The site on this YkgJ family cysteine cluster protein posed a problem of mixed chemistry. It consisted mostly of loops, with nonpolar side chains lying among charged ones, and any polar group that a binder covered would need a partner to replace the water it lost.

Target sequence: MPSSILFNIPRHACLNCGACCGPVLATKSEIETVKRYVENSISQEEQKRLLSQKKHPLVCPYRDIQMKKCAIYPVRPLICRLFGVVKEMECKYGNSYELDGESFLSPHEEYFFLPNFLKGR

Starting minibinder, 84 residues: NKELKEYLKALKELIMFFKHAKTKSSRRAYAYMTVMLIKRMYSEFPDVLKNPEFRKLYQEFKNEAKDIYPEFPHNPDFKEIFSQ

A model of the two together, with the target as the first chain:
Amino acid sequence: MPSSILFNIPRHACLNCGACCGPVLATKSEIETVKRYVENSISQEEQKRLLSQKKHPLVCPYRDIQMKKCAIYPVRPLICRLFGVVKEMECKYGNSYELDGESFLSPHEEYFFLPNFLKGR
Amino acid sequence: NKELKEYLKALKELIMFFKHAKTKSSRRAYAYMTVMLIKRMYSEFPDVLKNPEFRKLYQEFKNEAKDIYPEFPHNPDFKEIFSQ
Repeated sequence: MPSSILFNIPRHACLNCGACCGPVLATKSEIETVKRYVENSISQEEQKRLLSQKKHPLVCPYRDIQMKKCAIYPVRPLICRLFGVVKEMECKYGNSYELDGESFLSPHEEYFFLPNFLKGR
Repeated sequence: NKELKEYLKALKELIMFFKHAKTKSSRRAYAYMTVMLIKRMYSEFPDVLKNPEFRKLYQEFKNEAKDIYPEFPHNPDFKEIFSQ
């Protein structure tokens, strides 16, 4: 029996290299979770600092280039949690291969690029 | 056009990862990422279909992903890409 996606994702010690912090696919539910987190858990000052960073268009808006971390790490969409864990979605700093990824991206689920909810005003 | 060159580089990389993906889930993930990157490139570069390198990569992806498209028969993003 396949494991529940979110309850059974092994933790991967991300070294914040940013290599997989490109465009992020997310479901509507995941997008709403990120929106709430930005609104409730990231100060206005921090949001302005993040938004002011010049980033390549393919880089996730929540990649903090100055501090070399993910500003939304606790609420990362599922796809961001698969690198280093699922066979053939590799992280160069270590791979556990603990999960078969057969159930992680449903062909019937609608995905969107994760919007930029950071506010500079 | 430095930004377009970076997008084309990313597109080429995603297609390469897709071609070498062996599991169903990894093939799905890279195919979906590639489809969404193509759609973003349409949005960011309205004349991108006239770019020869893009057209080559686009056709390469469609050829390589023929087996994946039937898994997404009602997905509007895949329909848009494969119906053209």

Every binding outcome here came from a prediction, and the structures were likewise computed, not measured. Each design was made from the best one so far, called the reference, and compared with it. Substitutions were always in the binder. The first reference was the starting design, which could not be placed reliably on the target.

## Design 1: Lys22Met

Loop residue Lys22, whose contacts were therefore unknown, became methionine. The variant was annotated as lowering predicted affinity. Its placement was also uncertain, leaving the loss unexplained.

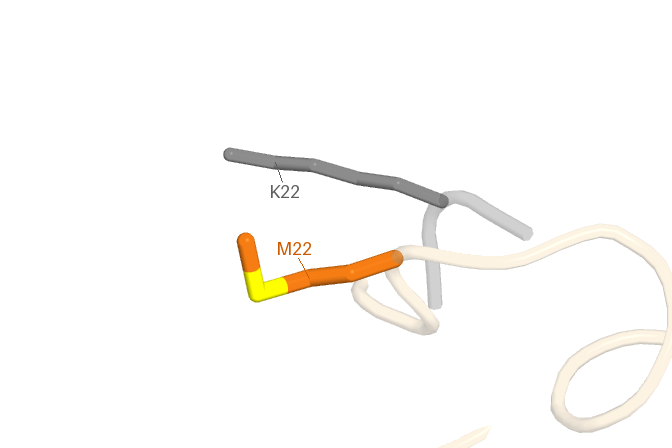
Lys22Met, with the old binder laid onto the new pose, the old side chain gray and the new orange; target residues, blue in other close-ups, are too distant to appear. Only one of the repeated predictions is pictured each time, with dashes for its possible hydrogen bonds; the text goes by what most predictions agree on, which may be fewer bonds.

## Design 2: Met33Lys

Met33 in helix 2, with no known partners, became lysine. With this swap, the design ended up a weaker predicted binder. No dependable pose emerged to show where the added charge lay.

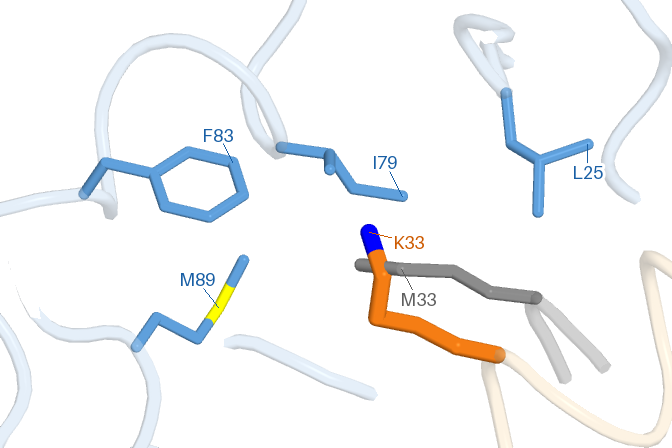
Met33Lys with target Leu25, Ile79, Phe83 and Met89.

## Design 3: Ser26Met

Ser26 in helix 2, likewise unplaced, exchanged its small hydroxyl side chain for a long thioether. Prediction put the design below the reference. The complex remained too uncertain to suggest why.

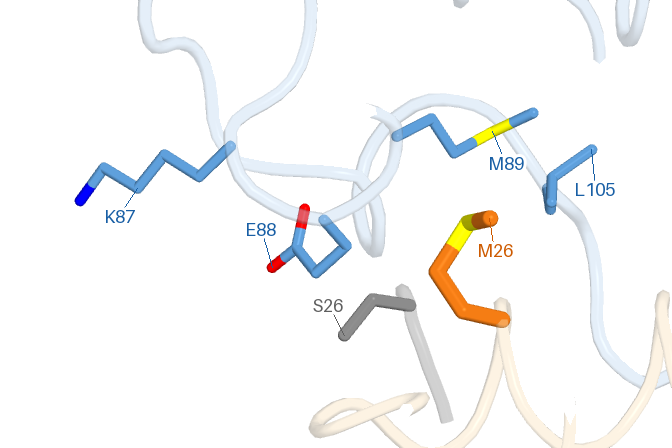
Ser26Met with target Lys87, Glu88, Met89 and Leu105.

## Design 4: Ser25Phe and Tyr32Met

Helix 2 gained an aromatic ring at position 25 and lost one at 32, neither position having assignable contacts. The pair was annotated as roughly preserving predicted affinity and was not kept. With no settled pose, two neutral substitutions could not be told from two that cancelled.

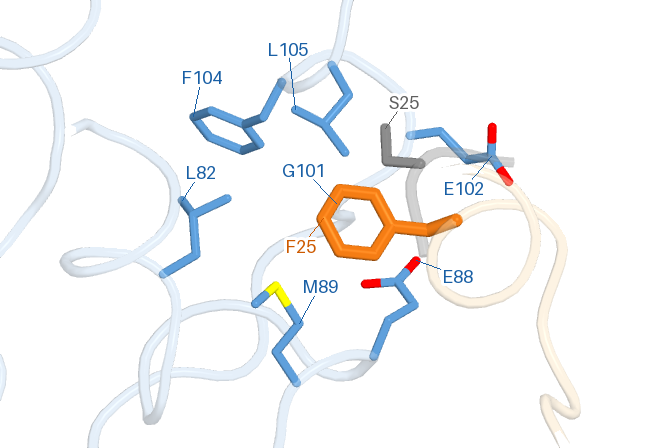
Ser25Phe with target residues including Leu82, Met89, Phe104 and Leu105.

## Design 5: Tyr32Ser

Tyr32, its partners still unknown, was shortened to serine. The binder came out weaker in the model. The ring may have been useful, but no trustworthy contacts were available to confirm this.

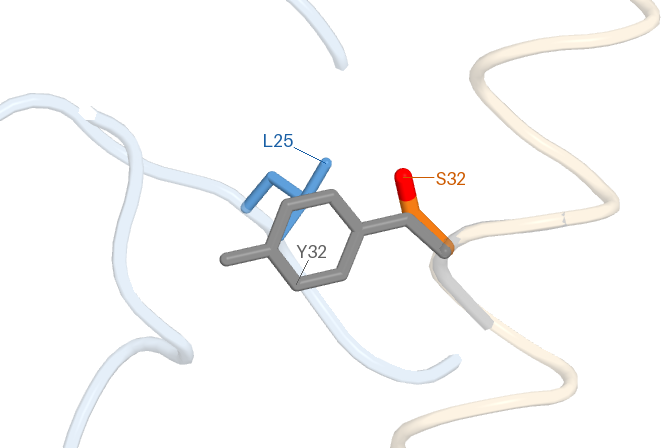
Tyr32Ser with target Leu25, the old binder laid onto the new pose.

## Design 6: Ser26Lys

The unplaced Ser26 became a positively charged lysine. Computed against the target, the design fell below the reference, which was still the starting sequence. Its binding mode stayed undefined, though both longer side chains tried here had now fared worse than serine.

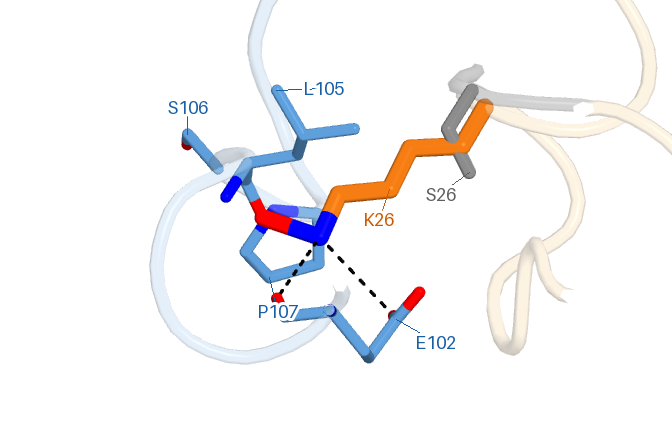
Ser26Lys with target Glu102, Leu105, Ser106 and Pro107, the old binder laid onto the new pose.

## Design 7: Ala10Lys and Ser25Phe

Ala10 in helix 1 became lysine and Ser25 became phenylalanine; neither old residue had defined contacts. The pair was predicted to enhance affinity and became the reference.

The binder now had a credible pose. Lys10 lay against target Leu58, while Phe25 nestled among target Leu82, Val86, Met89, Gly101, Phe104 and Leu105. Burying the ring in this nonpolar patch plausibly helped, but Phe25 had brought no gain alongside Tyr32Met, and neither substitution could take sole credit.

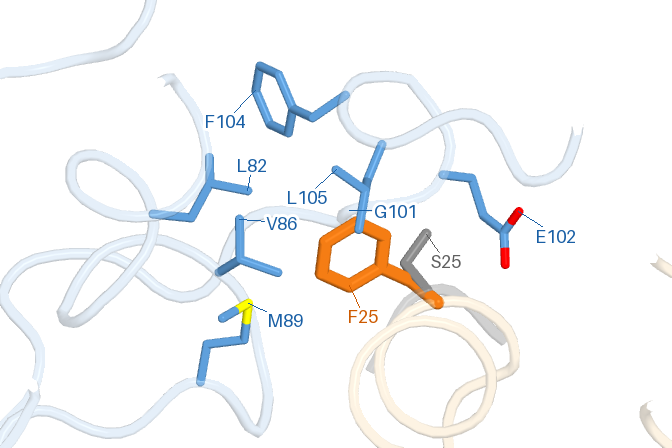
Ser25Phe with target residues including Leu82, Val86, Met89, Phe104 and Leu105.

## Design 8: Lys10Ile

Lys10, which rested on target Leu58, became isoleucine. The swap left a far weaker predicted binder, and the pose became unreliable. A nonpolar side chain alone was apparently insufficient; lysine's reach, charge or greater helix propensity may have mattered.

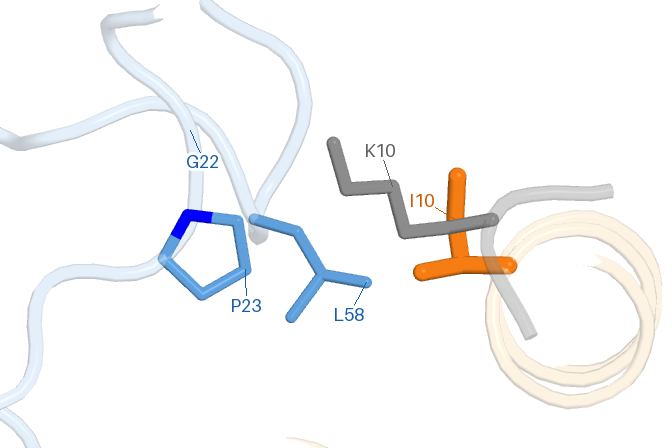
Lys10Ile with target Gly22, Pro23 and Leu58.

## Design 9: Glu3Arg and Met36Ile

Glu3 in helix 1 grazed target His56 and Pro57, while Met36 in helix 2 lay against target Leu25 and Phe113. With arginine and isoleucine in their places, prediction ranked the design far below the reference. It no longer docked convincingly. Branched isoleucine may have fitted less well than flexible methionine, but the charge reversal could also have been responsible.

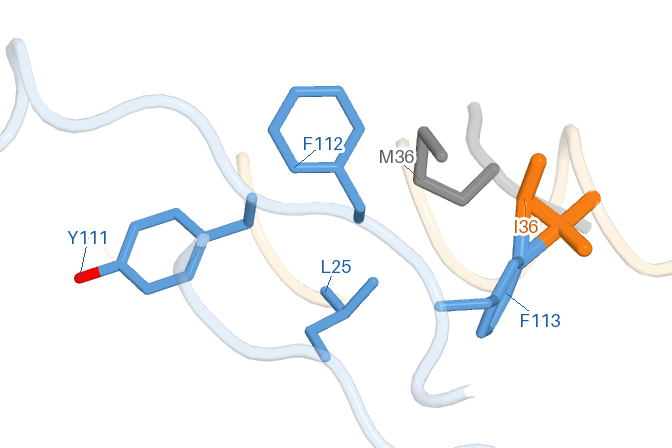
Met36Ile with target Leu25, Tyr111, Phe112 and Phe113.

## Design 10: Lys10Glu and Phe72Trp

Lys10, on target Leu58, became glutamate, and loop residue Phe72, on target Pro107, became tryptophan. The variant was annotated as sharply lowering predicted affinity, and its placement was uncertain. This fitted a preference for lysine at position 10, although the bulkier ring could not be ruled out as the cause.

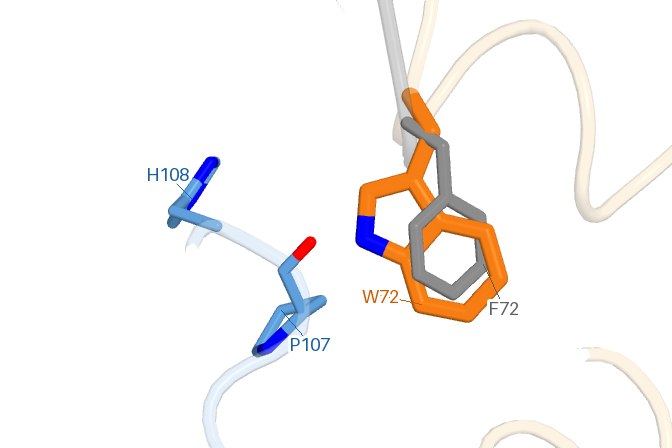
Phe72Trp with target Pro107 and His108, the variant laid onto the earlier design's pose.

## Design 11: Ala29Leu

Ala29 in helix 2 only brushed target Leu25 and Leu105. With leucine swapped in, the design ended up a far stronger predicted binder and became the reference.

Leu29 met target Met89, probably filling nonpolar space that alanine had left empty. Elsewhere, binder Lys10 reached target Pro23 and binder Pro76 reached target Glu110, while binder Met33 left target Ile79. Binder Asp77 was no longer near Glu110, which may have eased repulsion between the carboxylates.

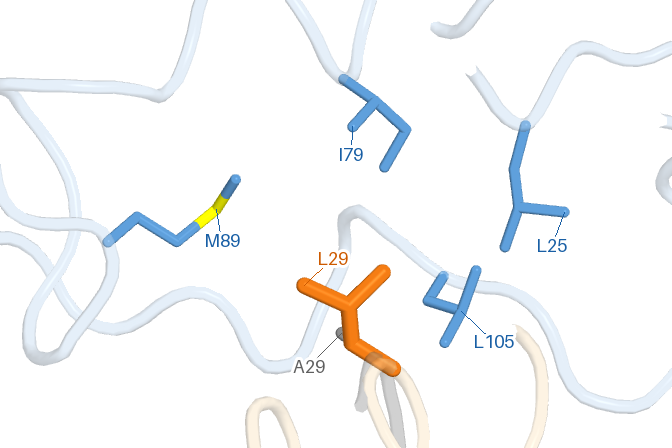
Ala29Leu with target Leu25, Ile79, Met89 and Leu105.

## Design 12: Ser26Met

Ser26, which now touched and hydrogen-bonded to target Glu88, again became methionine. The computed result placed it below the reference. Met26 contacted target Glu88 and Met89, and binder Lys22 also settled against Glu88, but the hydrogen bond was gone. Extra packing apparently did not repay the loss of that polar partner.

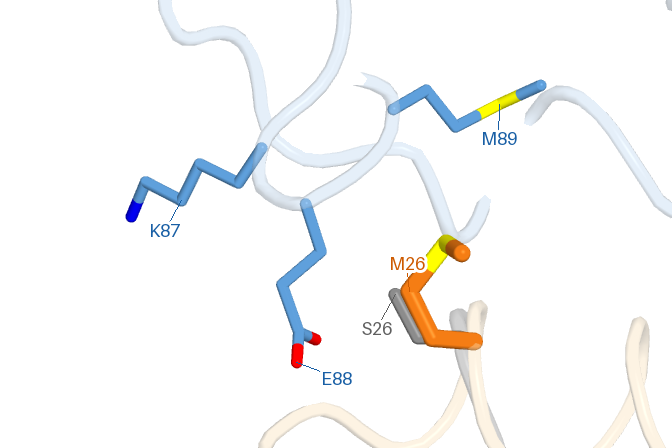
Ser26Met with target Lys87, Glu88 and Met89.

## Design 13: Leu29Gln and Tyr30Phe

Leu29 touched target Met89, and its neighbour Tyr30 hydrogen-bonded to the backbone of target Glu88. Changing them to glutamine and phenylalanine was predicted to lower affinity greatly.

Gln29 lay against target Ile79, and Phe30, lacking the hydroxyl, only skimmed Glu88. Binder Lys10, Phe25 and Pro76 lost target Pro23, Phe104 and Glu110 respectively, while binder Leu37 gained target Leu58. An amide in nonpolar surroundings and a missing hydrogen bond were both plausible costs, but they could not be separated.

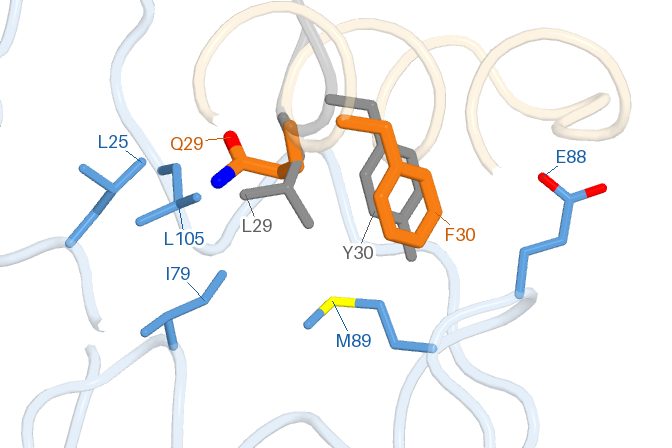
Leu29Gln and Tyr30Phe with target Leu25, Ile79, Glu88, Met89 and Leu105.

## Design 14: Glu3His

Glu3, now resting on target Pro57, became histidine. The design was modelled as binding much like the reference and was not kept. His3 retained the proline contact, while binder Lys10 lost target Pro23. This position seemed not to require a negative charge.

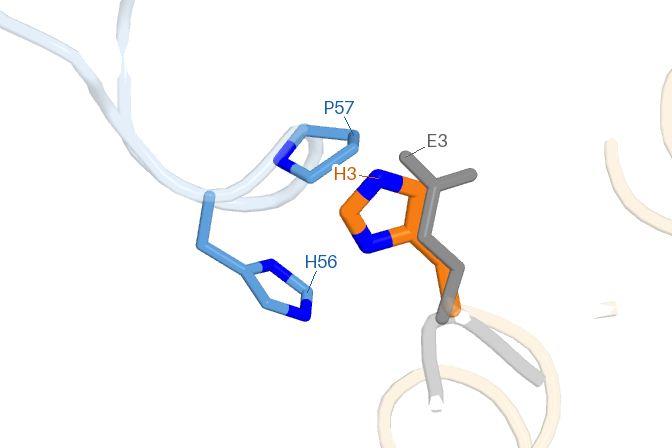
Glu3His with target His56 and Pro57.

## Design 15: Leu29Tyr

Leu29, in contact with target Met89, became tyrosine. Prediction placed the design above the reference, which it replaced. Tyr29 kept Met89 and also reached target Leu25, Ile79 and Leu105. Binder Met33 gained target Pro23 and Phe113, while binder Lys10 lost Pro23. The broad ring probably filled this nonpolar hollow more completely than leucine had.

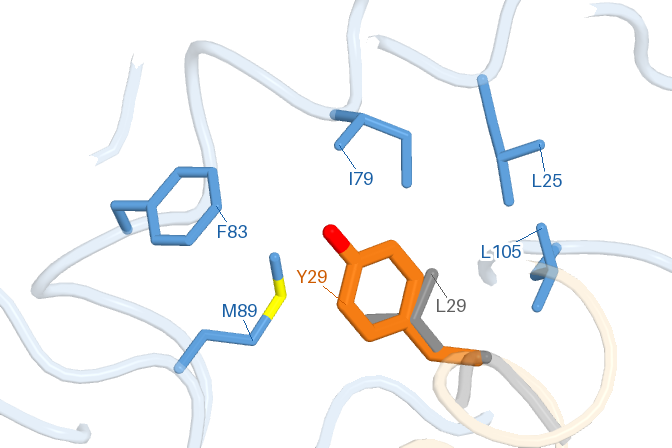
Leu29Tyr with target Leu25, Ile79, Phe83, Met89 and Leu105.

## Design 16: Glu6Met

Glu6 in helix 1, lying against target His56, became methionine. The variant was annotated as leaving predicted affinity about unchanged, so the reference stood. Met6 touched target His56 and Pro57, and binder Arg28 gained a hydrogen bond to the backbone of target Leu105. The contacts did not explain why these additions brought no clear benefit.

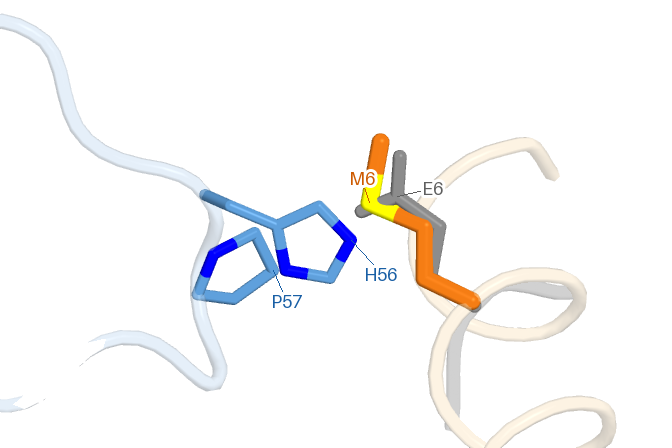
Glu6Met with target His56 and Pro57.

## What the predictions favored

The best overall was design 15, carrying Ala10Lys, Ser25Phe and Ala29Tyr relative to the start. Its predicted binding was far better than the starting design's, and its interface was modelled with confidence.

Final sequence: NKELKEYLKKLKELIMFFKHAKTKFSRRYYAYMTVMLIKRMYSEFPDVLKNPEFRKLYQEFKNEAKDIYPEFPHNPDFKEIFSQ

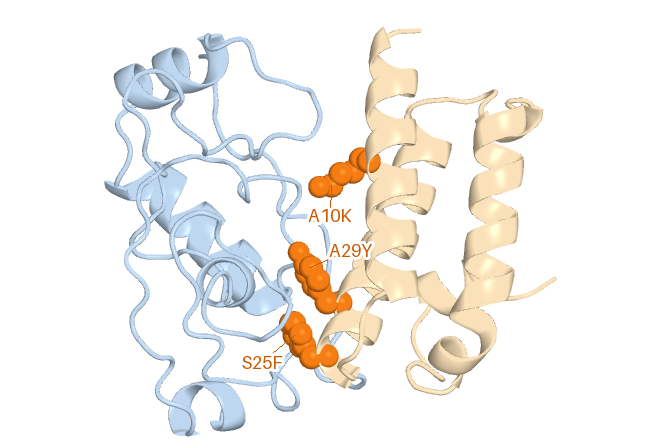
The whole final complex, with the target pale blue, the binder pale orange and side chains that differ from the start as orange spheres.

The predictions favored an interface carried by binder helix 2, with large aromatic side chains at positions 25 and 29 covering the nonpolar surface around target Met89 and Leu105. The evidence was cleanest at 29, where leucine beat alanine and tyrosine beat leucine. Binder Tyr32, Met33 and Met36 extended this face across target Leu25, Tyr111 and Phe113. On helix 1, lysine was preferred at position 10, beside target Leu58, whereas positions 3 and 6 tolerated histidine and methionine.

Polar groups complemented the packing. Binder Ser26 and Tyr30 hydrogen-bonded to the target loop at Glu88, as did the backbone of binder Lys22 and Thr23. Binder Arg28, never varied, bonded to the backbone of target Glu102 and Phe104.

The predictions disfavored long side chains at 26, isoleucine at 10, methionine at 22, serine at 32 and lysine at 33. Glu3Arg with Met36Ile, Lys10Glu with Phe72Trp, and Leu29Gln with Tyr30Phe were strongly disfavored, but were tested only as pairs. Overall, modelled binding was best when rings filled the target's nonpolar hollows and the hydroxyls beside target Glu88 were retained.